The starting design was an 86-residue helical minibinder against the probable serine/threonine-protein kinase BUD32 homolog from Archaeoglobus fulgidus. All structures and binding effects described here were computed, and none was measured.

Target sequence: MKVYLGGEAEVKILENVVVKTRIPKRYRIKELDRELRLRRTKMEAKIISAARRAGVPTPIVLDVEEDTIVMERIYGEAVKDVMSKDVSREVGRMAAKLHRAGIIHGDITPMNLILSNSRIYFVDFGLAFFDNKVEPMGVDVHVYFESLKASFENWERLRDAFIEGYLAEGGSEEVIERAKEIEERGRYVERVSMG

Starting binder: PFPGVKEGSPRWKVLYKQMQKDEAIALKKILKKIAAKPDISPEDRAEAEKNAKALLEMLQSGGPFDPEVYNAGIRFLQSYVEKAAQ

A model of the two together, with the target as the first chain:
Amino acid sequence: MKVYLGGEAEVKILENVVVKTRIPKRYRIKELDRELRLRRTKMEAKIISAARRAGVPTPIVLDVEEDTIVMERIYGEAVKDVMSKDVSREVGRMAAKLHRAGIIHGDITPMNLILSNSRIYFVDFGLAFFDNKVEPMGVDVHVYFESLKASFENWERLRDAFIEGYLAEGGSEEVIERAKEIEERGRYVERVSMG
Amino acid sequence: PFPGVKEGSPRWKVLYKQMQKDEAIALKKILKKIAAKPDISPEDRAEAEKNAKALLEMLQSGGPFDPEVYNAGIRFLQSYVEKAAQ
């Protein structure tokens, strides 16, 4: 049994299941914190299932109880360790499926993706929510591009493969354009601030 | 609230706006629980409701607000929730 303590949850990894329990936030009143944790737990489980119904590989949700989700353990390689243009293209296809289903993941990075039996599993929906607007979708895509840039020398080729897959699966060109605008604005602010 | 996310970035703004929506819903549920408690004094109930309404308006404004003012309001409301639970 391995236990990971993140900013949002404690994650216990057992042989066949993962048990995720949300951590209380000390800066909130206890009753508010509890209501938020219960709400977020239900929403996360609902989103995991909705993503799966939309054709995106996700762990099967086995149980939901108050602040805890019990789900299928996914065995495979973290995408960070097995990244290629083909893998990035498939991530793009899956991200388009999420967005077409009105799902914002909130943290699409190679560390949250597992290649298992030729499928790309999305394994952490802790920041996810339902929204069908371009801005949060653009941010979702931007997060992935930033993670590629931080992790891979050939990140631009990986980005282009993502875009190809995203658009081929019916993702919006407007979302891709928004993600590029976000990156351009960041670079402009950085240059002006430096002088 | 979002470790590793630069405050004020587009990502931060999207996540923060969603968090504000979630908090407003949770706060409304808490207000209903306080309103249903018969053992809190009318004066304490009125003051708790006044402060909770101010927090709701802050969350629902859609604009920026001072986190320290919000957190102080939350701590003040917590005192009434704890008192009502006794």
């Amino acid at each position: 049994m391995k236990v990971y303590l993140g900013g949002e949850a404690e994650v216990k990894i057992l042989e066949n299941v993962v048990v995720k329990t949300r951590i209380p936030k000390r800066y909130r009143i206890k009753e508010l914190d509890r209501e938020l944790r219960l709400r977020r737990t239900k929403m996360e489980a609902k989103i995991i299932s909705a993503a799966r119904r939309a054709g995106v590989p996700t762990p099967i949700v086995l149980d939901v109880e108050e602040d805890t989700i019990v789900m299928e353990r996914i065995y495979g390689e973290a995408v960070k360790d097995v990244m290629s243009k083909d893998v990035s293209r498939e991530v793009g296809r899956m991200a388009a499926k999420l967005h077409r289903a009105g799902i914002i993941h909130g943290d699409i990075t190679p560390m949250n993706l597992i290649l298992s039996n030729s499928r790309i599993y999305f394994v952490d929906f802790g920041l996810a929510f339902f929204d069908n607007k371009v801005e949060p979708m653009g941010v979702d895509v931007h997060v992935y591009f930033e993670s590629l840039k931080a992790s891979f020398e050939n990140w631009e080729r990986l980005r282009d493969a993502f875009i190809e897959g995203y658009l081929a699966e019916g993702g919006s060109e407007e979302v891709i354009e928004r993600a590029k605008e976000i990156e351009e604005r960041g670079r402009y602010v950085e240059r002006v601030s430096m002088g | 609230p979002f470790p590793g996310v630069k405050e004020g970035s587009p990502r931060w703004k999207v996540l923060y706006k969603q968090m504000q929506k979630d908090e407003a819903i949770a706060l409304k549920k808490i207000l209903k629980k306080i309103a249903a408690k018969p053992d809190i004094s009318p004066e304490d109930r009125a003051e708790a409701e006044k402060n909770a309404k101010a927090l709701l308006e802050m969350l629902q404004s859609g604009g920026p607000f001072d986190p320290e003012v919000y957190n102080a309001g939350i701590r003040f409301l917590q005192s009434y929730v704890e008192k009502a639970a006794q």

Helix 1 supplied most of the modelled interface. At one end, binder Arg11 reached target Gly106 and Asp107, while binder Val14 and Gln18 lay against target Phe129. Further along, the helix ran beside target residues Glu31 to Arg40, mixing salt bridges with nonpolar contacts. Helix 3 rested on target Ile29 and Leu32. Below, target residues are always labelled as such, and all others belong to the binder.

The first mutant combined Pro10 to Met, Gln18 to Val, Leu27 to Tyr and Ile30 to Asn. Pro10 had touched target Ile182, Gln18 target Phe129, and Ile30 target Glu31 and Leu32, while Leu27 grazed that same leucine. Predicted affinity fell sharply. No reliable binding mode emerged, so contacts could not explain it, though putting polar Asn against a leucine may have contributed.

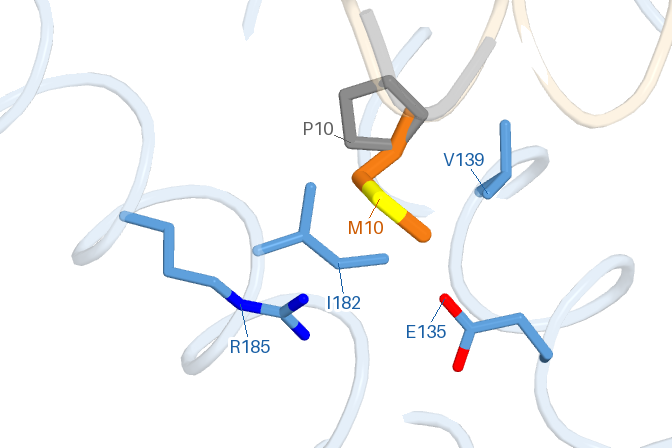
Pro10 to Met near target Glu135, Val139, Ile182 and Arg185, with the old side chain gray, the new one orange and target residues blue. Dashes in these pictures mark polar contacts in a single prediction; a bond that most other predictions lack is treated as absent in the text.

Gln18 to Trp was paired with Arg75 to Ile, replacing a neighbour of target Phe129 and a helix 3 residue that brushed target Ile29. The pair was predicted to be neutral, and the starting design remained the current lead. Trp18 spanned target Arg40 and Phe129, while Ile75 made no lasting contact. Salt bridges lost elsewhere may have offset the larger ring's packing.

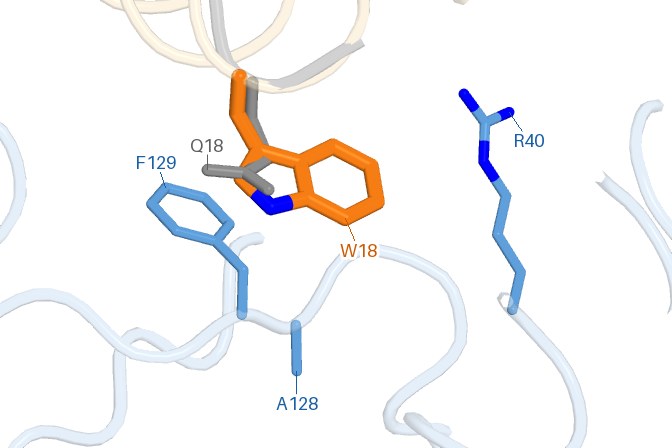
Gln18 to Trp beside target Arg40, Ala128 and Phe129.

Ile74 to Gln changed a helix 3 side chain that lay on target Ile29 and Leu32. Predicted affinity rose, and this became the current lead. Gln74 hydrogen-bonded to the backbone of target Tyr27 and Ile29. The likely lesson is that a greasy-looking loop still offers polar main-chain groups, which an amide can satisfy and a hydrocarbon cannot.

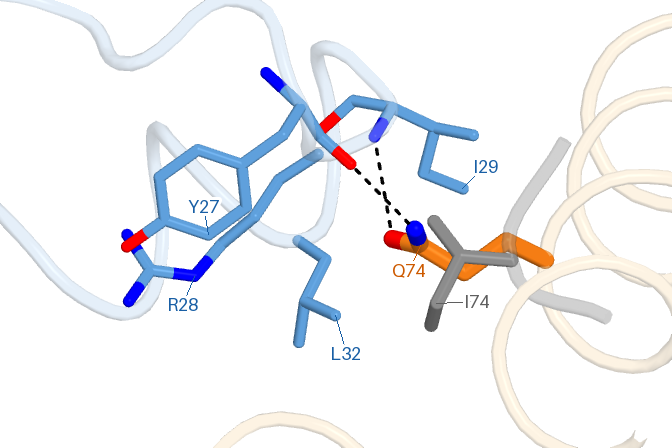
Ile74 to Gln with target Tyr27, Arg28, Ile29 and Leu32.

Next came Arg11 to Leu with Ile25 to Leu. Arg11 had hydrogen-bonded to the target Gly106 backbone, formed a salt bridge with target Asp107 and leaned on target Val139 and Val143; Ile25 touched target Arg39. Predicted affinity was essentially unchanged, and neither was kept. Leu11 lost the polar bonds but still met the glycine and both valines, and Leu25 preserved its contact. Nonpolar packing may therefore provide much of what position 11 contributes.

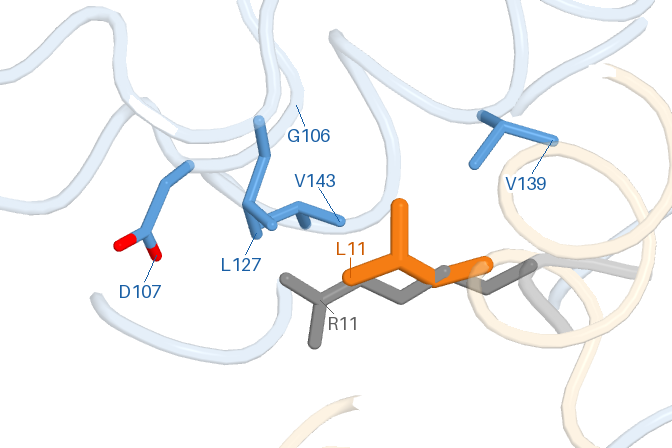
Arg11 to Leu among target Gly106, Asp107, Leu127, Val139 and Val143.

Another mutant carried Gln18 to Val, Glu23 to Trp, Ile25 to Glu and Gln78 to Tyr. Glu23 had paired with target Arg28 and touched target Leu36, while the others met target Phe129, Arg39 and Ile29, respectively. It was predicted to bind more weakly. Trp23 lay on target Leu32 and Leu36, but the binder shifted, and Arg11 lost its backbone hydrogen bond. The bulky indole may have displaced the helix, although no substitution was isolated.

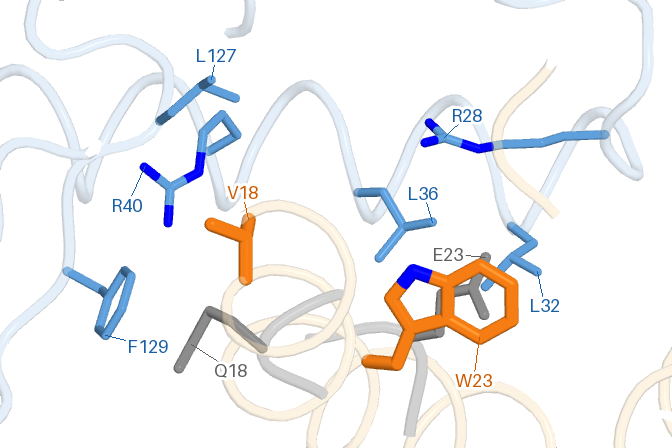
Glu23 to Trp and Gln18 to Val with target Arg28, Leu32, Leu36, Arg40, Leu127 and Phe129.

Gln18 to Met, Glu23 to Phe and Ile25 to Asp revisited those helix 1 sites, together with Ala26 to His, where the alanine sat against target Glu35 and Leu36. Predicted affinity was far lower, and the complex could not be modelled with confidence. Crowding is a plausible cause, since a ring needs much more room between helices than a methyl group.

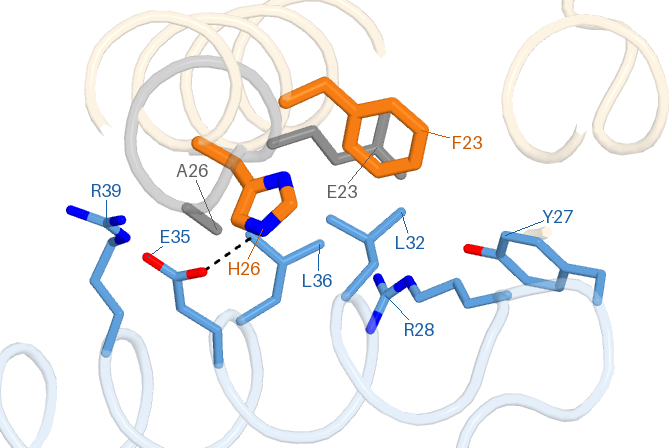
Ala26 to His and Glu23 to Phe with target Tyr27, Arg28, Leu32, Glu35, Leu36 and Arg39.

Arg11 to Gln and Ile25 to Val altered the partners of target Asp107 and Arg39. Together they were predicted to be harmless, but were not adopted. Gln11 hydrogen-bonded to target Asp107 and the target Gly106 backbone, and Val25 still reached target Arg39. As with leucine, a positive charge at position 11 seemed dispensable.

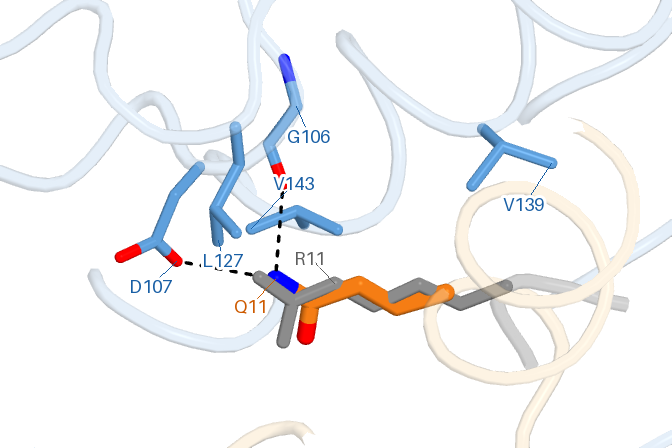
Arg11 to Gln among target Gly106, Asp107, Leu127, Val139 and Val143.

Val14 to Leu was tried with Glu23 to Thr. Val14 had occupied a patch formed by target Phe129, Pro136 and Val139, and Glu23 held the salt bridge to target Arg28. The combination was predicted to be deleterious. Leu14 covered the same patch, while Thr23 touched target Leu32 and gave up the bridge. That loss, or packing lost at Arg11, Ala26 and Leu77, may have mattered in this background.

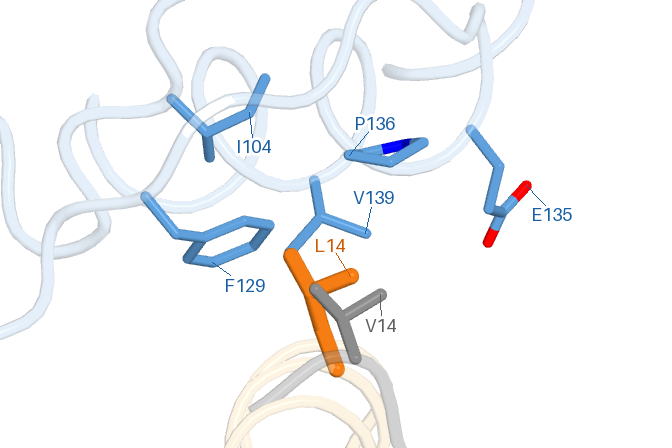
Val14 to Leu with target Ile104, Phe129, Glu135, Pro136 and Val139.

Val14 to Leu, on that same patch, was then combined with Val69 to Ile, a helix 3 position off the interface. Predicted affinity held about level, and the current lead stood. Leu14 retained valine's partners and Ile69 stayed clear of the target, suggesting that the patch accepted either aliphatic side chain.

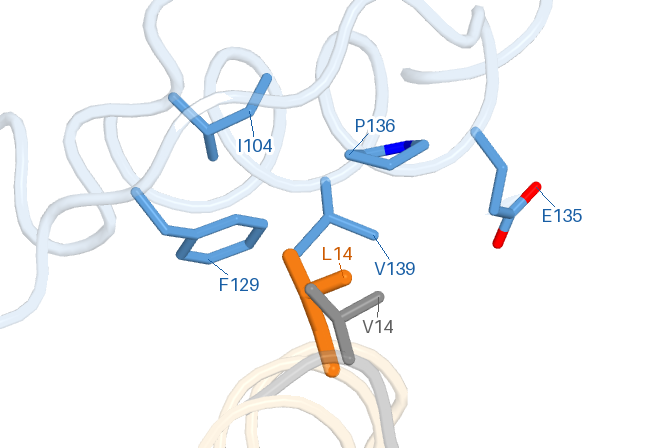
Val14 to Leu facing target Phe129, Pro136 and Val139.

The next mutant brought together Glu23 to Ser, Ala26 to Val, Asn51 to Lys and Gln74 to Leu. Glu23 and Ala26 had flanked target Leu36, Gln74 bonded to the target loop backbone, and Asn51 in helix 2 had no regular partner. It was predicted to bind much more weakly, with no trustworthy placement on the target. Leucine cannot make the amide's hydrogen bonds, and valine may have crowded position 26, but their effects could not be separated.

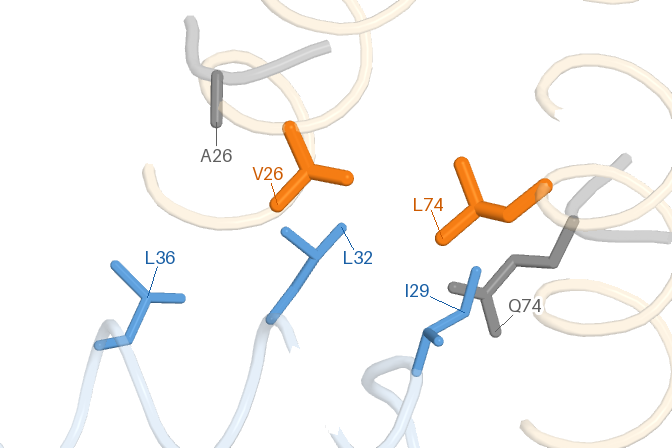
Ala26 to Val and Gln74 to Leu near target Ile29, Leu32 and Leu36, with the old binder overlaid on the new pose.

Pro1 to Gln, Glu23 to Thr, Ala54 to Pro and Phe76 to Lys were also tested as a set. Pro1 had skimmed target Glu8 and Tyr27, Glu23 met target Arg28 and Leu36, and the other two lay off the interface. Predicted affinity was higher, and all four entered the current lead. Thr23 sat against target Leu32 and Leu36, while the other three gained no contacts. Since Thr23 had also appeared in a mutant with lower predicted affinity, the contacts did not settle the cause.

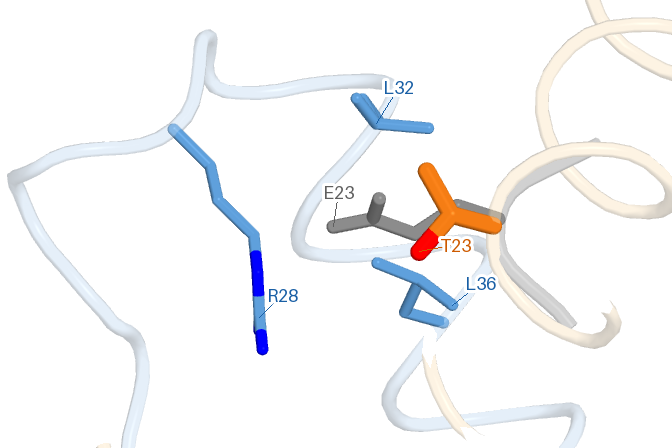
Glu23 to Thr beside target Arg28, Leu32 and Leu36.

Lys6 to Arg and Gly8 to Met, at loop positions without stable target contacts, accompanied Val14 to Glu and Gln18 to Phe, both beside target Phe129. The set was predicted to be neutral and was left behind. Met8 touched target Glu190 and made a backbone hydrogen bond to it, Phe18 stayed on target Phe129, and Glu14 approached target Glu135. New loop contacts may have balanced the repulsion between those neighbouring acids.

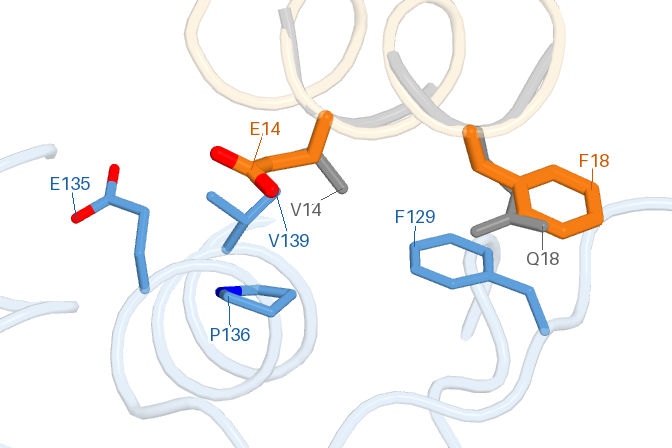
Val14 to Glu and Gln18 to Phe with target Phe129, Glu135, Pro136 and Val139.

Gln74 to Ile, on its own, restored the original residue where the amide had bonded to target Tyr27 and Ile29. Predicted affinity fell. Ile74 made no persistent contact, and Thr23 came away from target Leu32 and Leu36, supporting the idea that the backbone hydrogen bonds helped seat the binder.

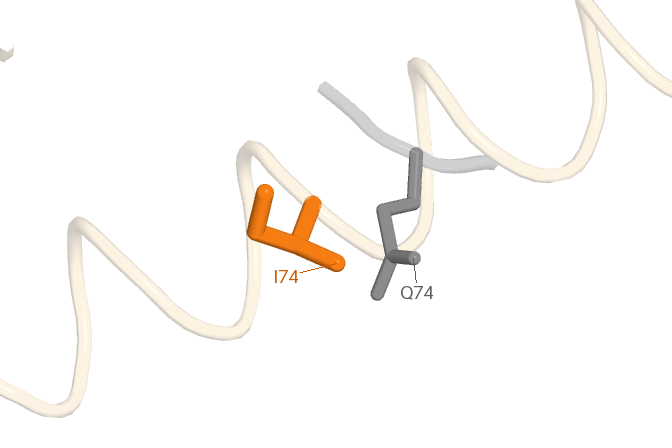
Gln74 to Ile, with the old binder overlaid on the new pose.

Val14 to Leu was then tested alone at the patch of target Phe129, Pro136 and Val139. It was predicted to be neutral, so the current lead kept valine. Leucine touched the same residues, and its extra carbon apparently added little.

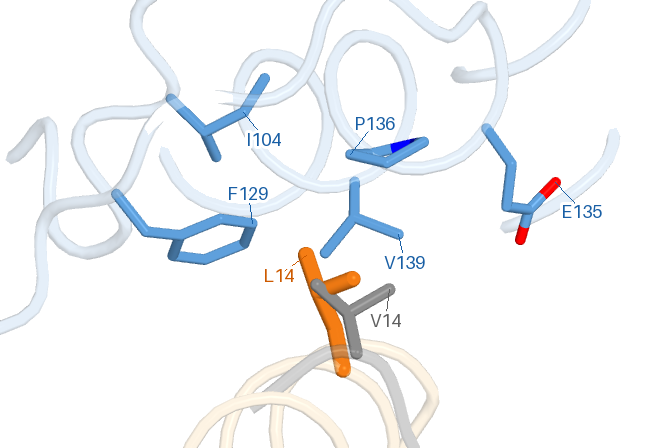
Val14 to Leu against target Ile104, Phe129, Glu135, Pro136 and Val139.

A further mutant joined Val14 to Leu with Leu27 to Val, where the old leucine only grazed target Leu32. It was predicted to bind more tightly and became the current lead. Neither position changed partners, but Leu77 and Gln78 now met target Ile29. Because Leu14 alone had been neutral, the gain pointed to Val27, perhaps in concert with Leu14. The smaller residue might have let helix 3 settle differently.

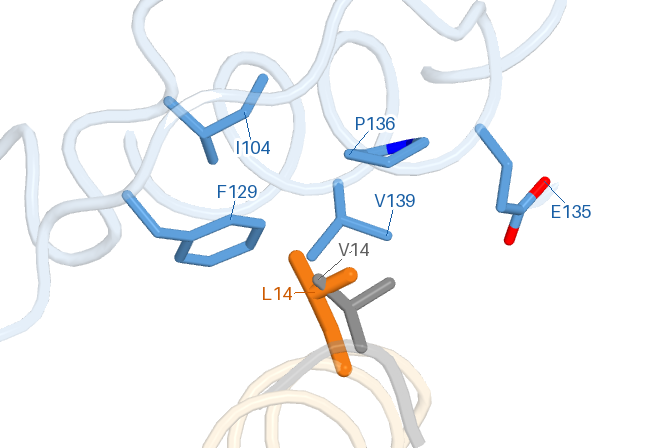
Val14 to Leu next to target Phe129, Pro136 and Val139.

Arg11 to Leu and Gln18 to Glu replaced the partners of target Asp107 and Phe129. Predicted affinity hardly moved, and neither was carried forward. Leu11 again lay against target Gly106, Val139 and Val143. Glu18 stayed on target Phe129 despite the like charge of nearby target Asp131, so preserved packing seemed sufficient.

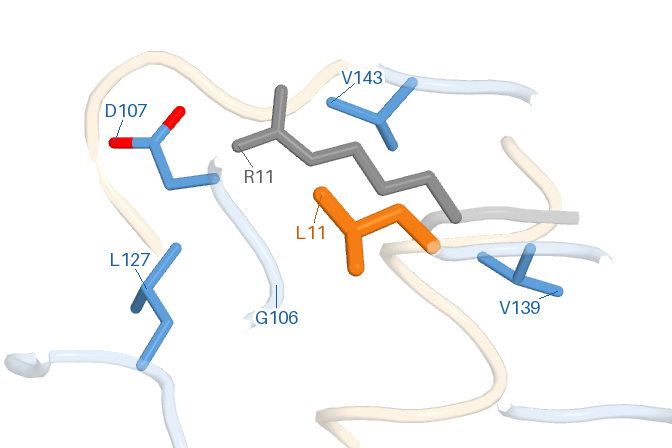
Arg11 to Leu with target Gly106, Asp107, Leu127, Val139 and Val143.

Leu14 to Val, Ala72 to Ser, Gln74 to Ile and Lys76 to Phe were combined next. Leu14 had covered the target Phe129 patch and Gln74 held the target loop, while the other two had no steady partners. The mutant was predicted to bind about as well as the current lead and did not replace it. Val14 kept the patch, but Ile74 lost the hydrogen bonds and only brushed target Ile29 and Leu32. The contacts did not explain this tolerance, which suggested that the value of Gln74 depended on the surrounding sequence.

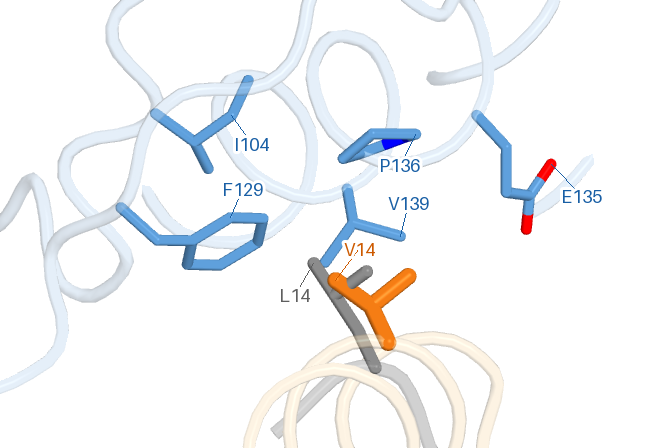
Leu14 to Val with target Ile104, Phe129, Glu135, Pro136 and Val139.

The best design overall thus carried Pro1 to Gln, Val14 to Leu, Glu23 to Thr, Leu27 to Val, Ala54 to Pro, Ile74 to Gln and Phe76 to Lys. Its predicted affinity was far higher than that of the start, and its interface was modelled with confidence.

Final binder: QFPGVKEGSPRWKLLYKQMQKDTAIAVKKILKKIAAKPDISPEDRAEAEKNAKPLLEMLQSGGPFDPEVYNAGQRKLQSYVEKAAQ

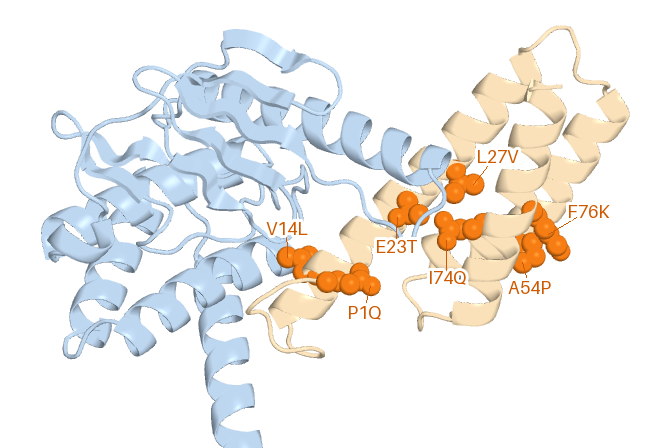
The final complex, with the target pale blue, the binder pale orange and side chains that differ from the start as orange spheres.

For this target, the predictions favored a long helix with Val or Leu at position 14 on target Phe129, Pro136 and Val139, and with Thr23, Ala26 and Ile30 along target Leu32 and Leu36. Asp22 and Lys29 supplied complementary charges for target Arg39 and Glu35, though neither was varied. On helix 3, the best-supported preference was Gln74, bonding to the backbone of target Tyr27 and Ile29, although one background did as well without it. Val27 was favored alongside Leu14. Position 11 accepted Arg, Gln or Leu, position 25 accepted several aliphatic residues, and position 18 tolerated polar or aromatic ones. The predictions argued against aromatics at 23, residues larger than alanine at 26 and possibly a polar residue at 30, with the caution that each of those appeared only in mutants carrying several substitutions.